User: The target is bacterial V-type ATP synthase subunit F.
Target sequence: MMEIALIGDRHTIYGFRLAGIKKTFLIEDSRQEDIRGILKDLFEDSTALILITEKIAAKIRVLLEEANRFRKGIMPIILQIPDSGGPLISAVDPMRELIKRTVGFEIA
Starting minibinder: DDDDDDELDKMIELYKEVKELIKKVIKAFKPIKKDDDDDDFDEDEFEDEFAEDLKRFFEYLIKAAKKALKDKGYDEDEVKKKIKKFEKKLSS

Predicted starting complex, target first:
């Protein structure tokens, strides 16, 4: 099984853990430097996919961009997923466009 | 050099794992959301959002496979043939 990591809220993590994901990170109360360390470890490990809920991806956008600069190949792939609160309502695509640029631009 | 076919195979495996994971996640969320008294959860919308994410993931993997093949030196015709097979494997 390829390594899949999830960064999300408490309810999303619970659901994905029931579905079999073990590498999960709850960062609601985490300090920025701790989040930076988590991301660095994920990009240095053999992580194939990082799932991130939409609201959290928006909160840590700068840290995601920082970690992505150290990317050496196609993986880890960053995929934004819905959270327990549904999709972001206003300016719906900015974070989806950010994730697209962070990952897809380097491949193109 | 040795890992161009391996990389595409890993992408196919990953995509299939994510599809199965999402099916399990949707099943796991149904009981959780029913127990929540503040029930704004719409199961059909939730499934549609994951379908959109899977479509984006599919499209991303096509781009990643094209880049991997071009980096190995395959010409456009070879890339087209290999991507067509890759798409079929992703969709199967």
């Amino acid at each position: 099984m390829m390594e899949i990591a999830l960064i999300g809220d408490r309810h999303t993590i619970y659901g994905f853990r029931l579905a079999g994901i073990k590498k999960t990170f709850l960062i609601e109360d985490s300090r920025q430097e701790d989040i930076r360390g988590i991301l660095k470890d994920l990009f240095e490990d053999s992580t194939a996919l990082i799932l991130i809920t939409e609201k959290i991806a928006a909160k840590i956008r700068v840290l995601l961009e920082e970690a992505n600069r150290f990317r050496k190949g196609i993986m880890p792939i960053i995929l934004q997923i819905p959270d327990s609160g549904g999709p972001l309502i206003s300016a719906v695509d900015p974070m989806r466009e950010l994730i697209k640029r962070t990952v897809g631009f380097e491949i193109a | 050099d040795d890992d161009d076919d391996d990389e595409l195979d890993k992408m196919i495996e990953l995509y299939k794992e994510v599809k199965e994971l999402i099916k399990k996640v949707i099943k796991a969320f149904k009981p959780i959301k029913k127990d929540d008294d503040d029930d704004d959860f719409d199961e059909d919308e939730f499934e549609d959002e994951f379908a959109e994410d899977l479509k984006r993931f599919f499209e991303y993997l096509i781009k990643a496979a094209k880049k991997a093949l071009k980096d190995k030196g395959y010409d456009e015709d070879e890339v087209k043939k290999k991507i067509k097979k890759f798409e079929k494997k992703l969709s199967s």

Advisor: All structures and binding outcomes here come from computed models of the complex, not from measurements.

User: What happens in a trial of the binder substitutions F29I and K67L?

Advisor: The design is predicted to bind much more weakly, so the starting sequence remains the running best. Originally, F29 in binder helix 1 rests against target H11, T12, G15 and F16, and K67 in helix 2 meets target I107. The variant cannot be placed reliably on the target, leaving its contacts unknown and either substitution potentially responsible.

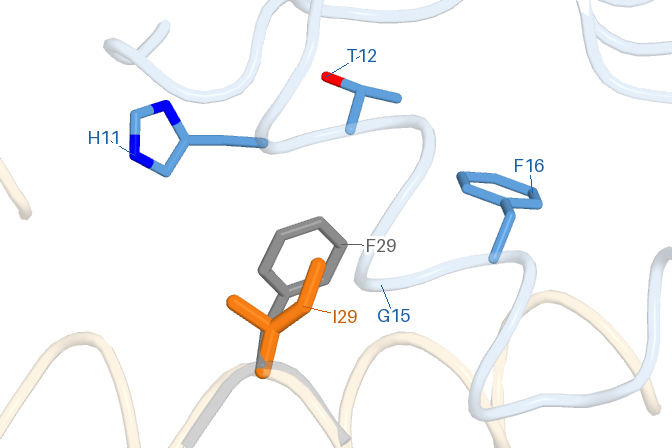
F29I near target H11, T12, G15 and F16, with the old side chain gray, the new one orange and target residues blue. These views use one predicted model apiece and draw its polar contacts as dashes; the text follows the consensus of the predictions, so the two can differ.

User: What about L21F with F29S?

Advisor: Predicted binding is far weaker, again without a trustworthy arrangement of the complex. L21 in helix 1 originally nestles against target F16, A19 and I21. Phenylalanine might crowd that spot, while serine removes the broad nonpolar surface of F29. The starting design stays.

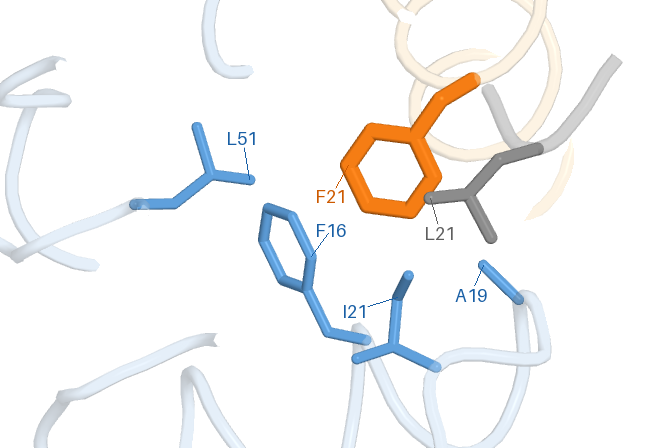
L21F with target F16, A19, I21 and L51.

User: And R56S with Y60H, in helix 2?

Advisor: This pair is also predicted to bind much more weakly and is dropped. Binder R56 sits near the similarly charged target R96, while Y60 lies against target I77, G104 and I107. Serine should remove that repulsion, but the smaller, more polar histidine may cover the nonpolar surface poorly. The modelled placement is too uncertain to check either idea.

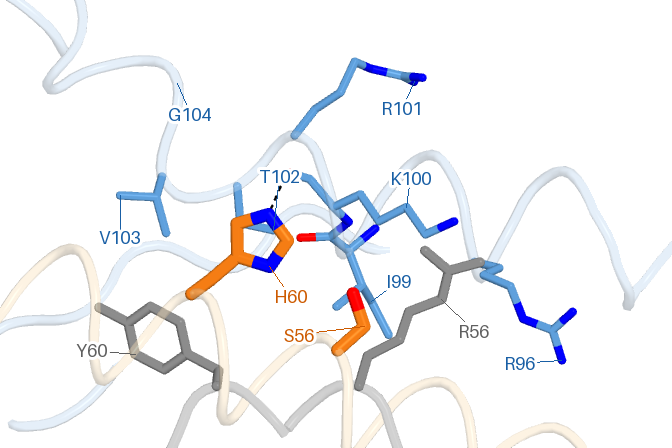
R56S and Y60H beside target R96 and I99 through G104.

User: What does A68L do alone?

Advisor: It leaves predicted binding about the same and is not kept. In helix 2, alanine only grazes target I74, whereas leucine makes fuller contact. Elsewhere, binder F29 loses touch with target F16 and binder D53 comes near the negative target E54, which may offset any gain.

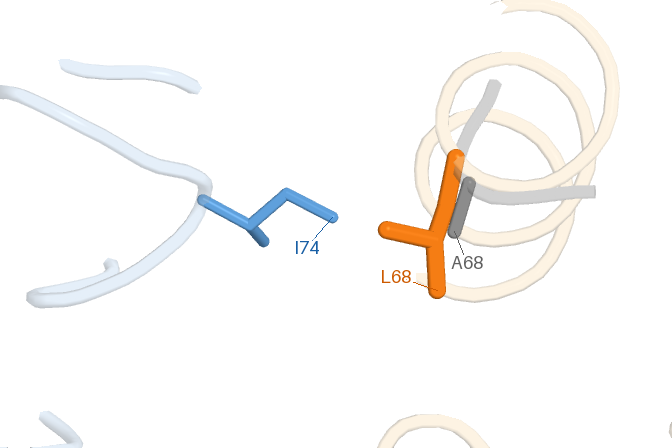
A68L next to target I74.

User: How do D36E and D40S fare?

Advisor: The design is predicted to bind more tightly and becomes the running best. D36 in helix 1 has no lasting contact, but glutamate, one carbon longer, reaches target H11 and forms a hydrogen bond. Loop position 40 stays off the target with either residue. Binder E49 also gains a salt bridge to target R96. The extra reach is a plausible explanation, though the substitutions are not tested separately.

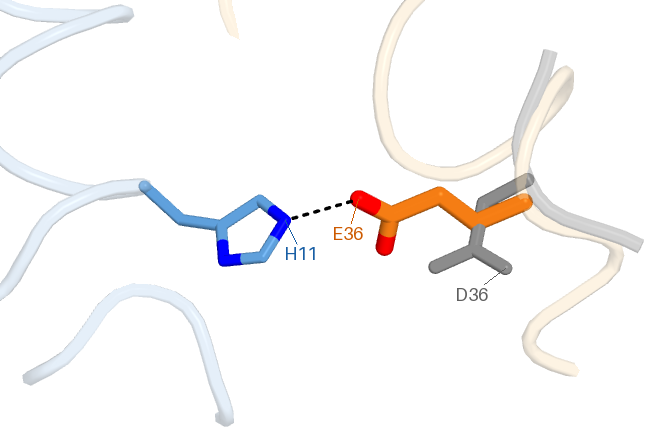
D36E and target H11.

User: With those in place, what about E45D and Y60I?

Advisor: Much weaker binding is predicted, and neither is carried forward. Shortening E45 in helix 2 removes its contact with target P87. Y60 lies against target I77, G104 and I107 and hydrogen-bonds to the backbone of F105; isoleucine, lacking both ring and hydroxyl, meets target T102 instead. The binder also repositions, and its F29 loses target H11, T12 and F16.

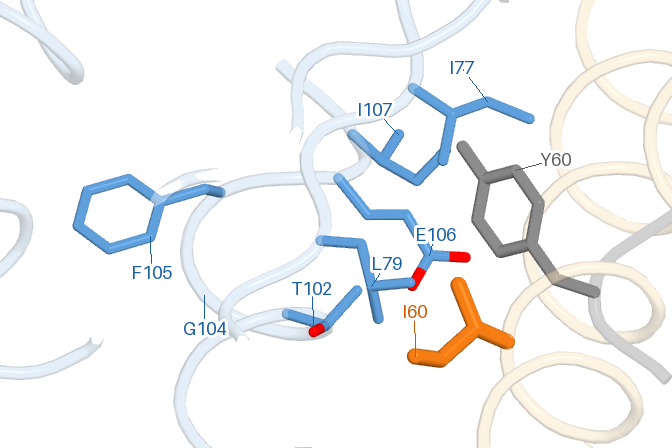
Y60I among target I77, L79, T102 and G104 through I107.

User: What comes of D53V?

Advisor: This substitution is predicted to make the design bind much more tightly, giving a new running best. The aspartate in helix 2 only skims target L79, Q80, I81 and P82, while valine settles against L79, I81 and P82. The likely benefit is replacing a charge beside nonpolar residues with a compact hydrophobic side chain. The gain comes even though binder F46 loses contact with target P82.

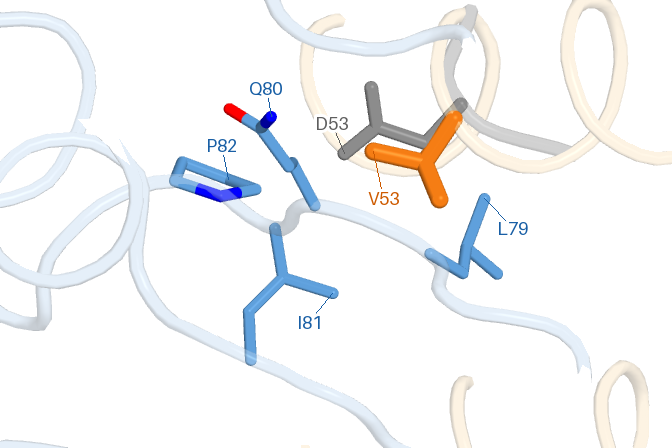
D53V beside target L79, Q80, I81 and P82.

User: And L61F, further along that helix?

Advisor: It is predicted to bind far more weakly, so leucine stays. L61 only brushes target I77, and phenylalanine contacts it more fully. However, the binder moves: its L14 leaves target I4 and picks up M75 and I77, and its F29 loses target H11 and T12. The larger ring probably displaces the binder, improving a local contact at the expense of the overall fit.

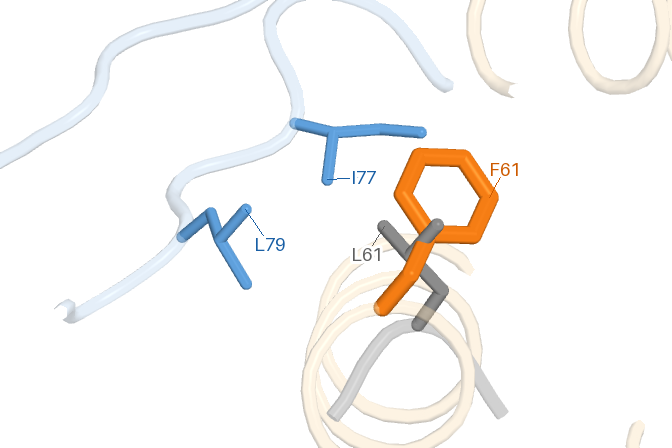
L61F near target I77 and L79, with the old binder overlaid on the new pose.

User: What about K10V with E13A?

Advisor: Predicted binding is essentially unchanged, and the running best stands. Both original residues, in helix 1, touch target M2. Valine meets target M75 instead, and alanine scarcely reaches M2. This suggests that neither long, charged side chain is essential.

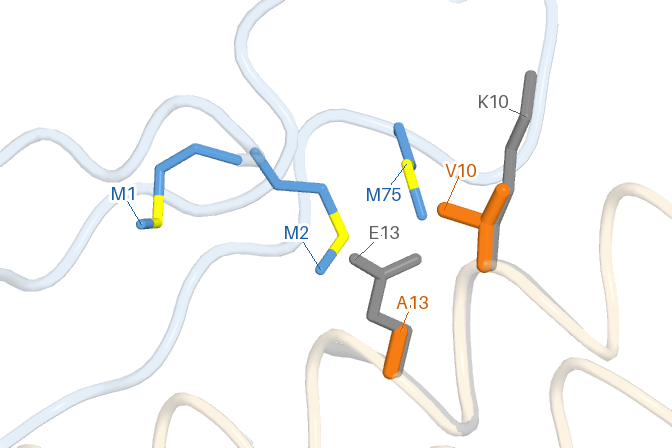
K10V and E13A with target M1, M2 and M75.

User: How does V25L with K63V turn out?

Advisor: The pair is predicted to bind much more weakly and is set aside. V25 in helix 1 touches target F16 and A19, and leucine adds G15. Position 63 in helix 2 stays clear of the target either way. Binder F29 loses target T12 and F16, and binder K33 loses its hydrogen bond to the backbone of target S84. Leucine may crowd its neighbors, although valine at 63 could also destabilize its helix.

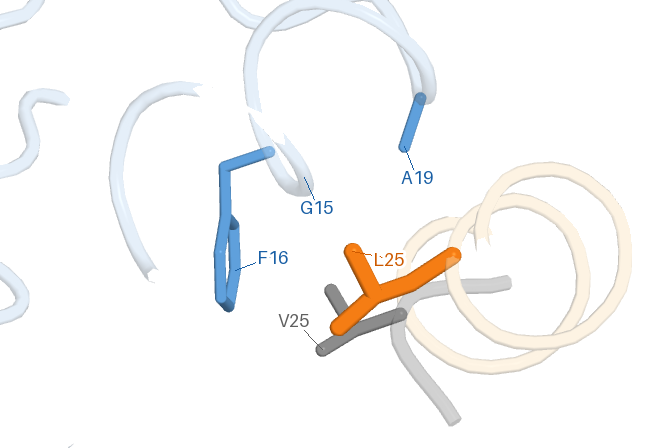
V25L against target G15, F16 and A19.

User: What happens with K33Y and F50Y?

Advisor: Together they are predicted to bind more tightly, and both join the running best. In helix 1, Y33 retains the lysine's contact with target H11 but gives up the hydrogen bond to target S84. In helix 2, Y50 meets target F16, I81 and P82, just as phenylalanine does. A ring may suit the histidine better than a lysine does, but the contacts do not clearly explain the gain.

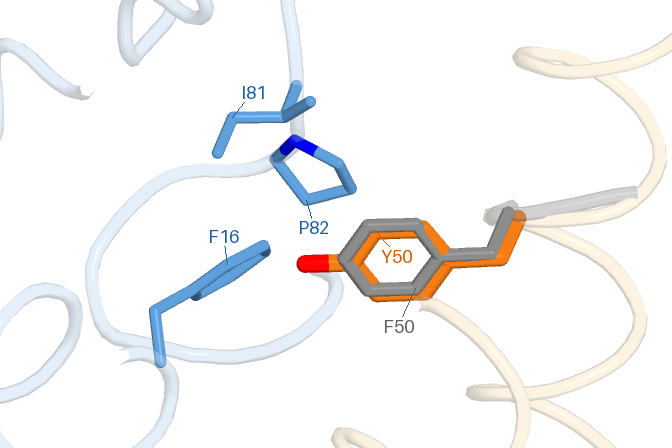
F50Y with target F16, I81 and P82.

User: And E7M?

Advisor: It makes no appreciable difference to predicted binding and is not adopted. Near the start of helix 1, methionine rests against target I74, which glutamate hardly reaches. As with A68L, extra nonpolar contact with this target residue brings no net benefit.

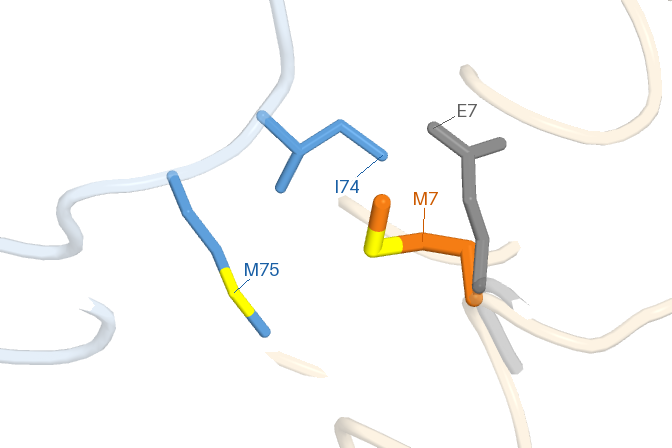
E7M near target I74 and M75.

User: What about M11K with E36D?

Advisor: The design is predicted to bind far more weakly, so M11 and E36 remain. At 11 in helix 1, lysine keeps little of methionine's contact with target I74. Returning to aspartate at 36 removes the hydrogen bond to target H11. Binder Y33 also loses that histidine, and the salt bridge from binder E49 to target R96 disappears. This fits a need for glutamate's reach, but the new charge at 11 may matter too.

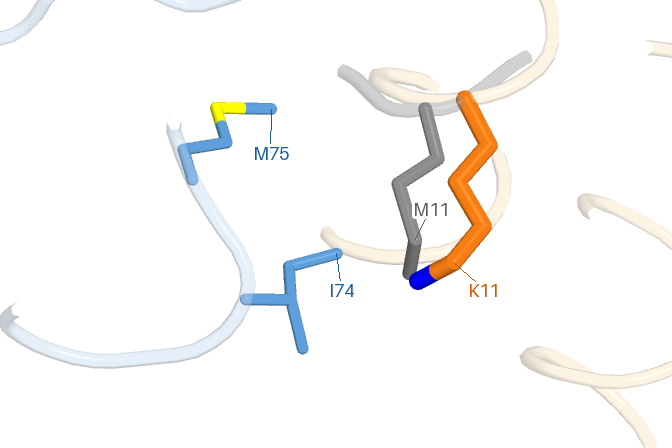
M11K beside target I74 and M75.

User: How do L14N and E49R compare with the running best?

Advisor: Their predicted binding is much weaker, and both are discarded. L14 in helix 1 sits among target M2, I4, A48 and L49, whereas polar asparagine keeps only M2. In helix 2, arginine trades the contact with target P87 for P82 and cannot form glutamate's salt bridge to target R96. Losing either the hydrophobic fit or the charge pairing could be costly.

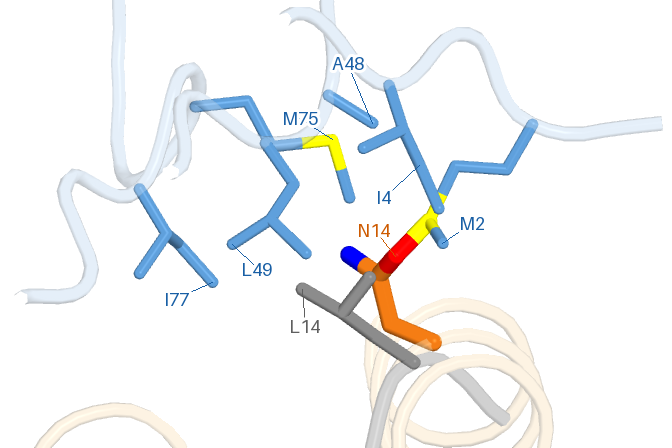
L14N among target M2, I4, A48, L49, M75 and I77.

User: What do K10D and R56Y do?

Advisor: Predicted binding holds about level, and the running best is retained. Binder position 10 still touches target M2 despite its reversed charge. R56 hydrogen-bonds to the backbone of target Q80, while tyrosine leans on target L79 instead, perhaps an even exchange.

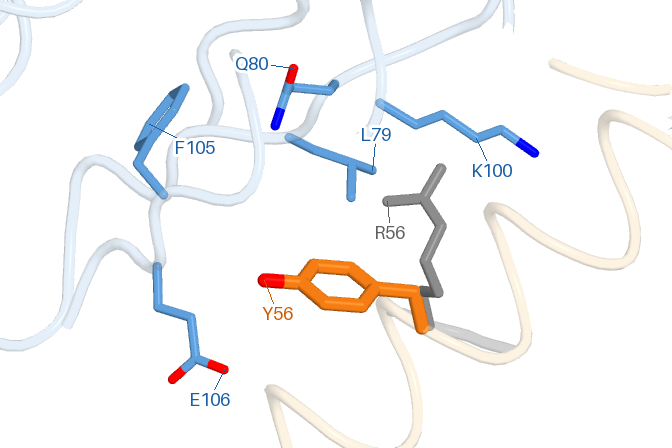
R56Y with target L79, Q80, K100, F105 and E106.

User: And F46E with Y50W?

Advisor: This variant is predicted to bind more weakly and is not kept. F46 in helix 2 covers the target loop at G85, G86 and P87, which glutamate fails to engage. Tryptophan at 50 keeps target F16, I81 and P82, but binder F29 loses target T12 and binder Y33 loses target H11. The missing ring at 46, the added bulk at 50, or both may be responsible.

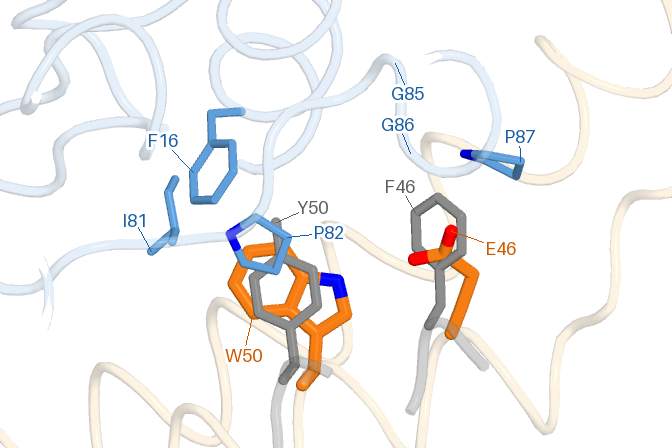
F46E and Y50W near target F16, I81, P82, G85, G86 and P87.

User: What about F29G with R56K?

Advisor: Weaker binding is predicted, so both are dropped. Binder F29 spans target H11, T12, G15, F16 and G85, and glycine engages none of them. Lysine at 56 loses the hydrogen bond to target Q80 and only grazes target I99. Binder Y33 and E36 both lose target H11, and the E49 salt bridge goes too. The phenyl ring may support its neighbors' contacts, though R56K clouds that reading.

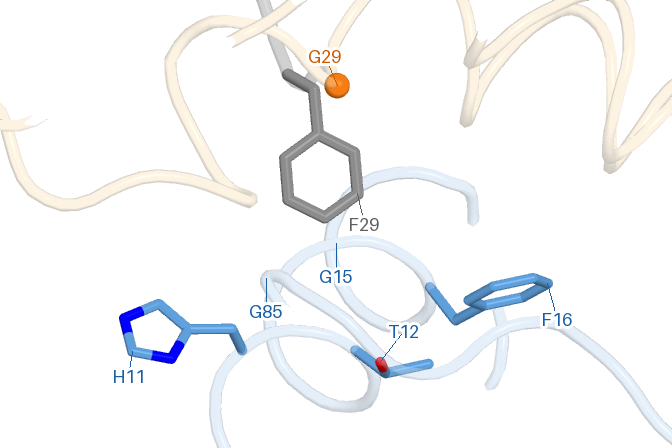
F29G facing target H11, T12, G15, F16 and G85.

User: How does K10I with F29T fare?

Advisor: It is predicted to bind more weakly, leaving the running best in place. Isoleucine at 10 exchanges target M2 for M75, as valine does in the earlier neutral pair. Threonine at 29 keeps only a glancing contact with target G15, while binder I32 loses target L18 and binder Y33 loses target H11. Since position 10 appears tolerant, removing the ring is the likelier cause.

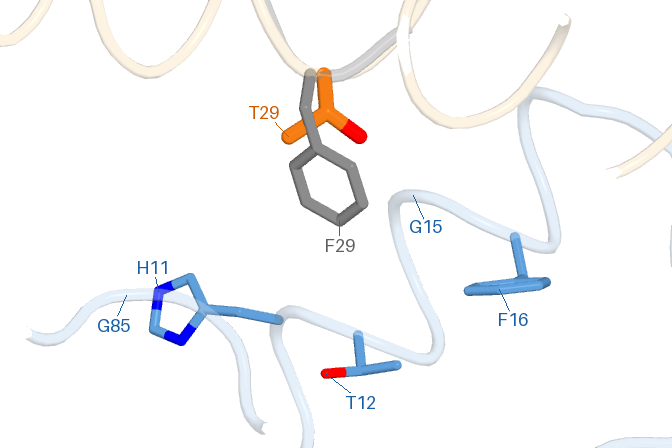
F29T beside target H11, T12, G15, F16 and G85.

User: Which design is best overall?

Advisor: It carries K33Y, D36E, D40S, F50Y and D53V. It is predicted to bind much more tightly than the starting design, with a confidently modelled interface.

Final sequence: DDDDDDELDKMIELYKEVKELIKKVIKAFKPIYKDEDDDSFDEDEFEDEYAEVLKRFFEYLIKAAKKALKDKGYDEDEVKKKIKKFEKKLSS

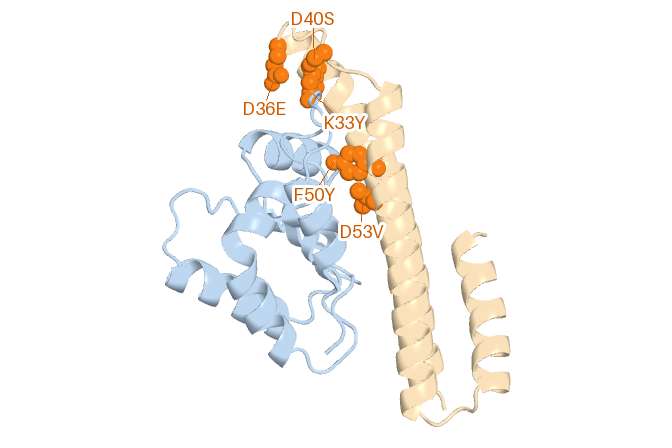
The whole final complex, with the target pale blue, the binder pale orange and side chains that differ from the start as orange spheres.

User: What does this target want from a binder?

Advisor: The predictions favor two helices presenting well-fitted nonpolar side chains. In binder helix 1, M11 meets target I74, L14 sits among target M2, I4, A48 and L49, and L21 and V25 cover target F16 and A19. Binder F29 lies across the target helix from H11 to F16. Every variant replacing it fares worse, although each carries another substitution.

In helix 2, the clearest single lesson is a compact hydrophobic residue at 53, facing target L79 and I81. Around it, the models favor aromatic rings: F46 on the target's G85 to P87 loop, Y50 against target F16, I81 and P82, and F57 and Y60 near target I77. Polar support comes from binder E36 reaching target H11, alongside Y33, and from binder E49 pairing with target R96.

Binder positions 7, 10, 13 and 68 appear more forgiving, and 56 seems to accept tyrosine. The predictions argue against aspartate at 53 and phenylalanine at 61. Less certainly, because the evidence comes from paired substitutions, they discourage extra bulk at 21 and 25, polar residues at 11 and 14, a positive charge at 49, and removing the rings at 29, 46 or 60.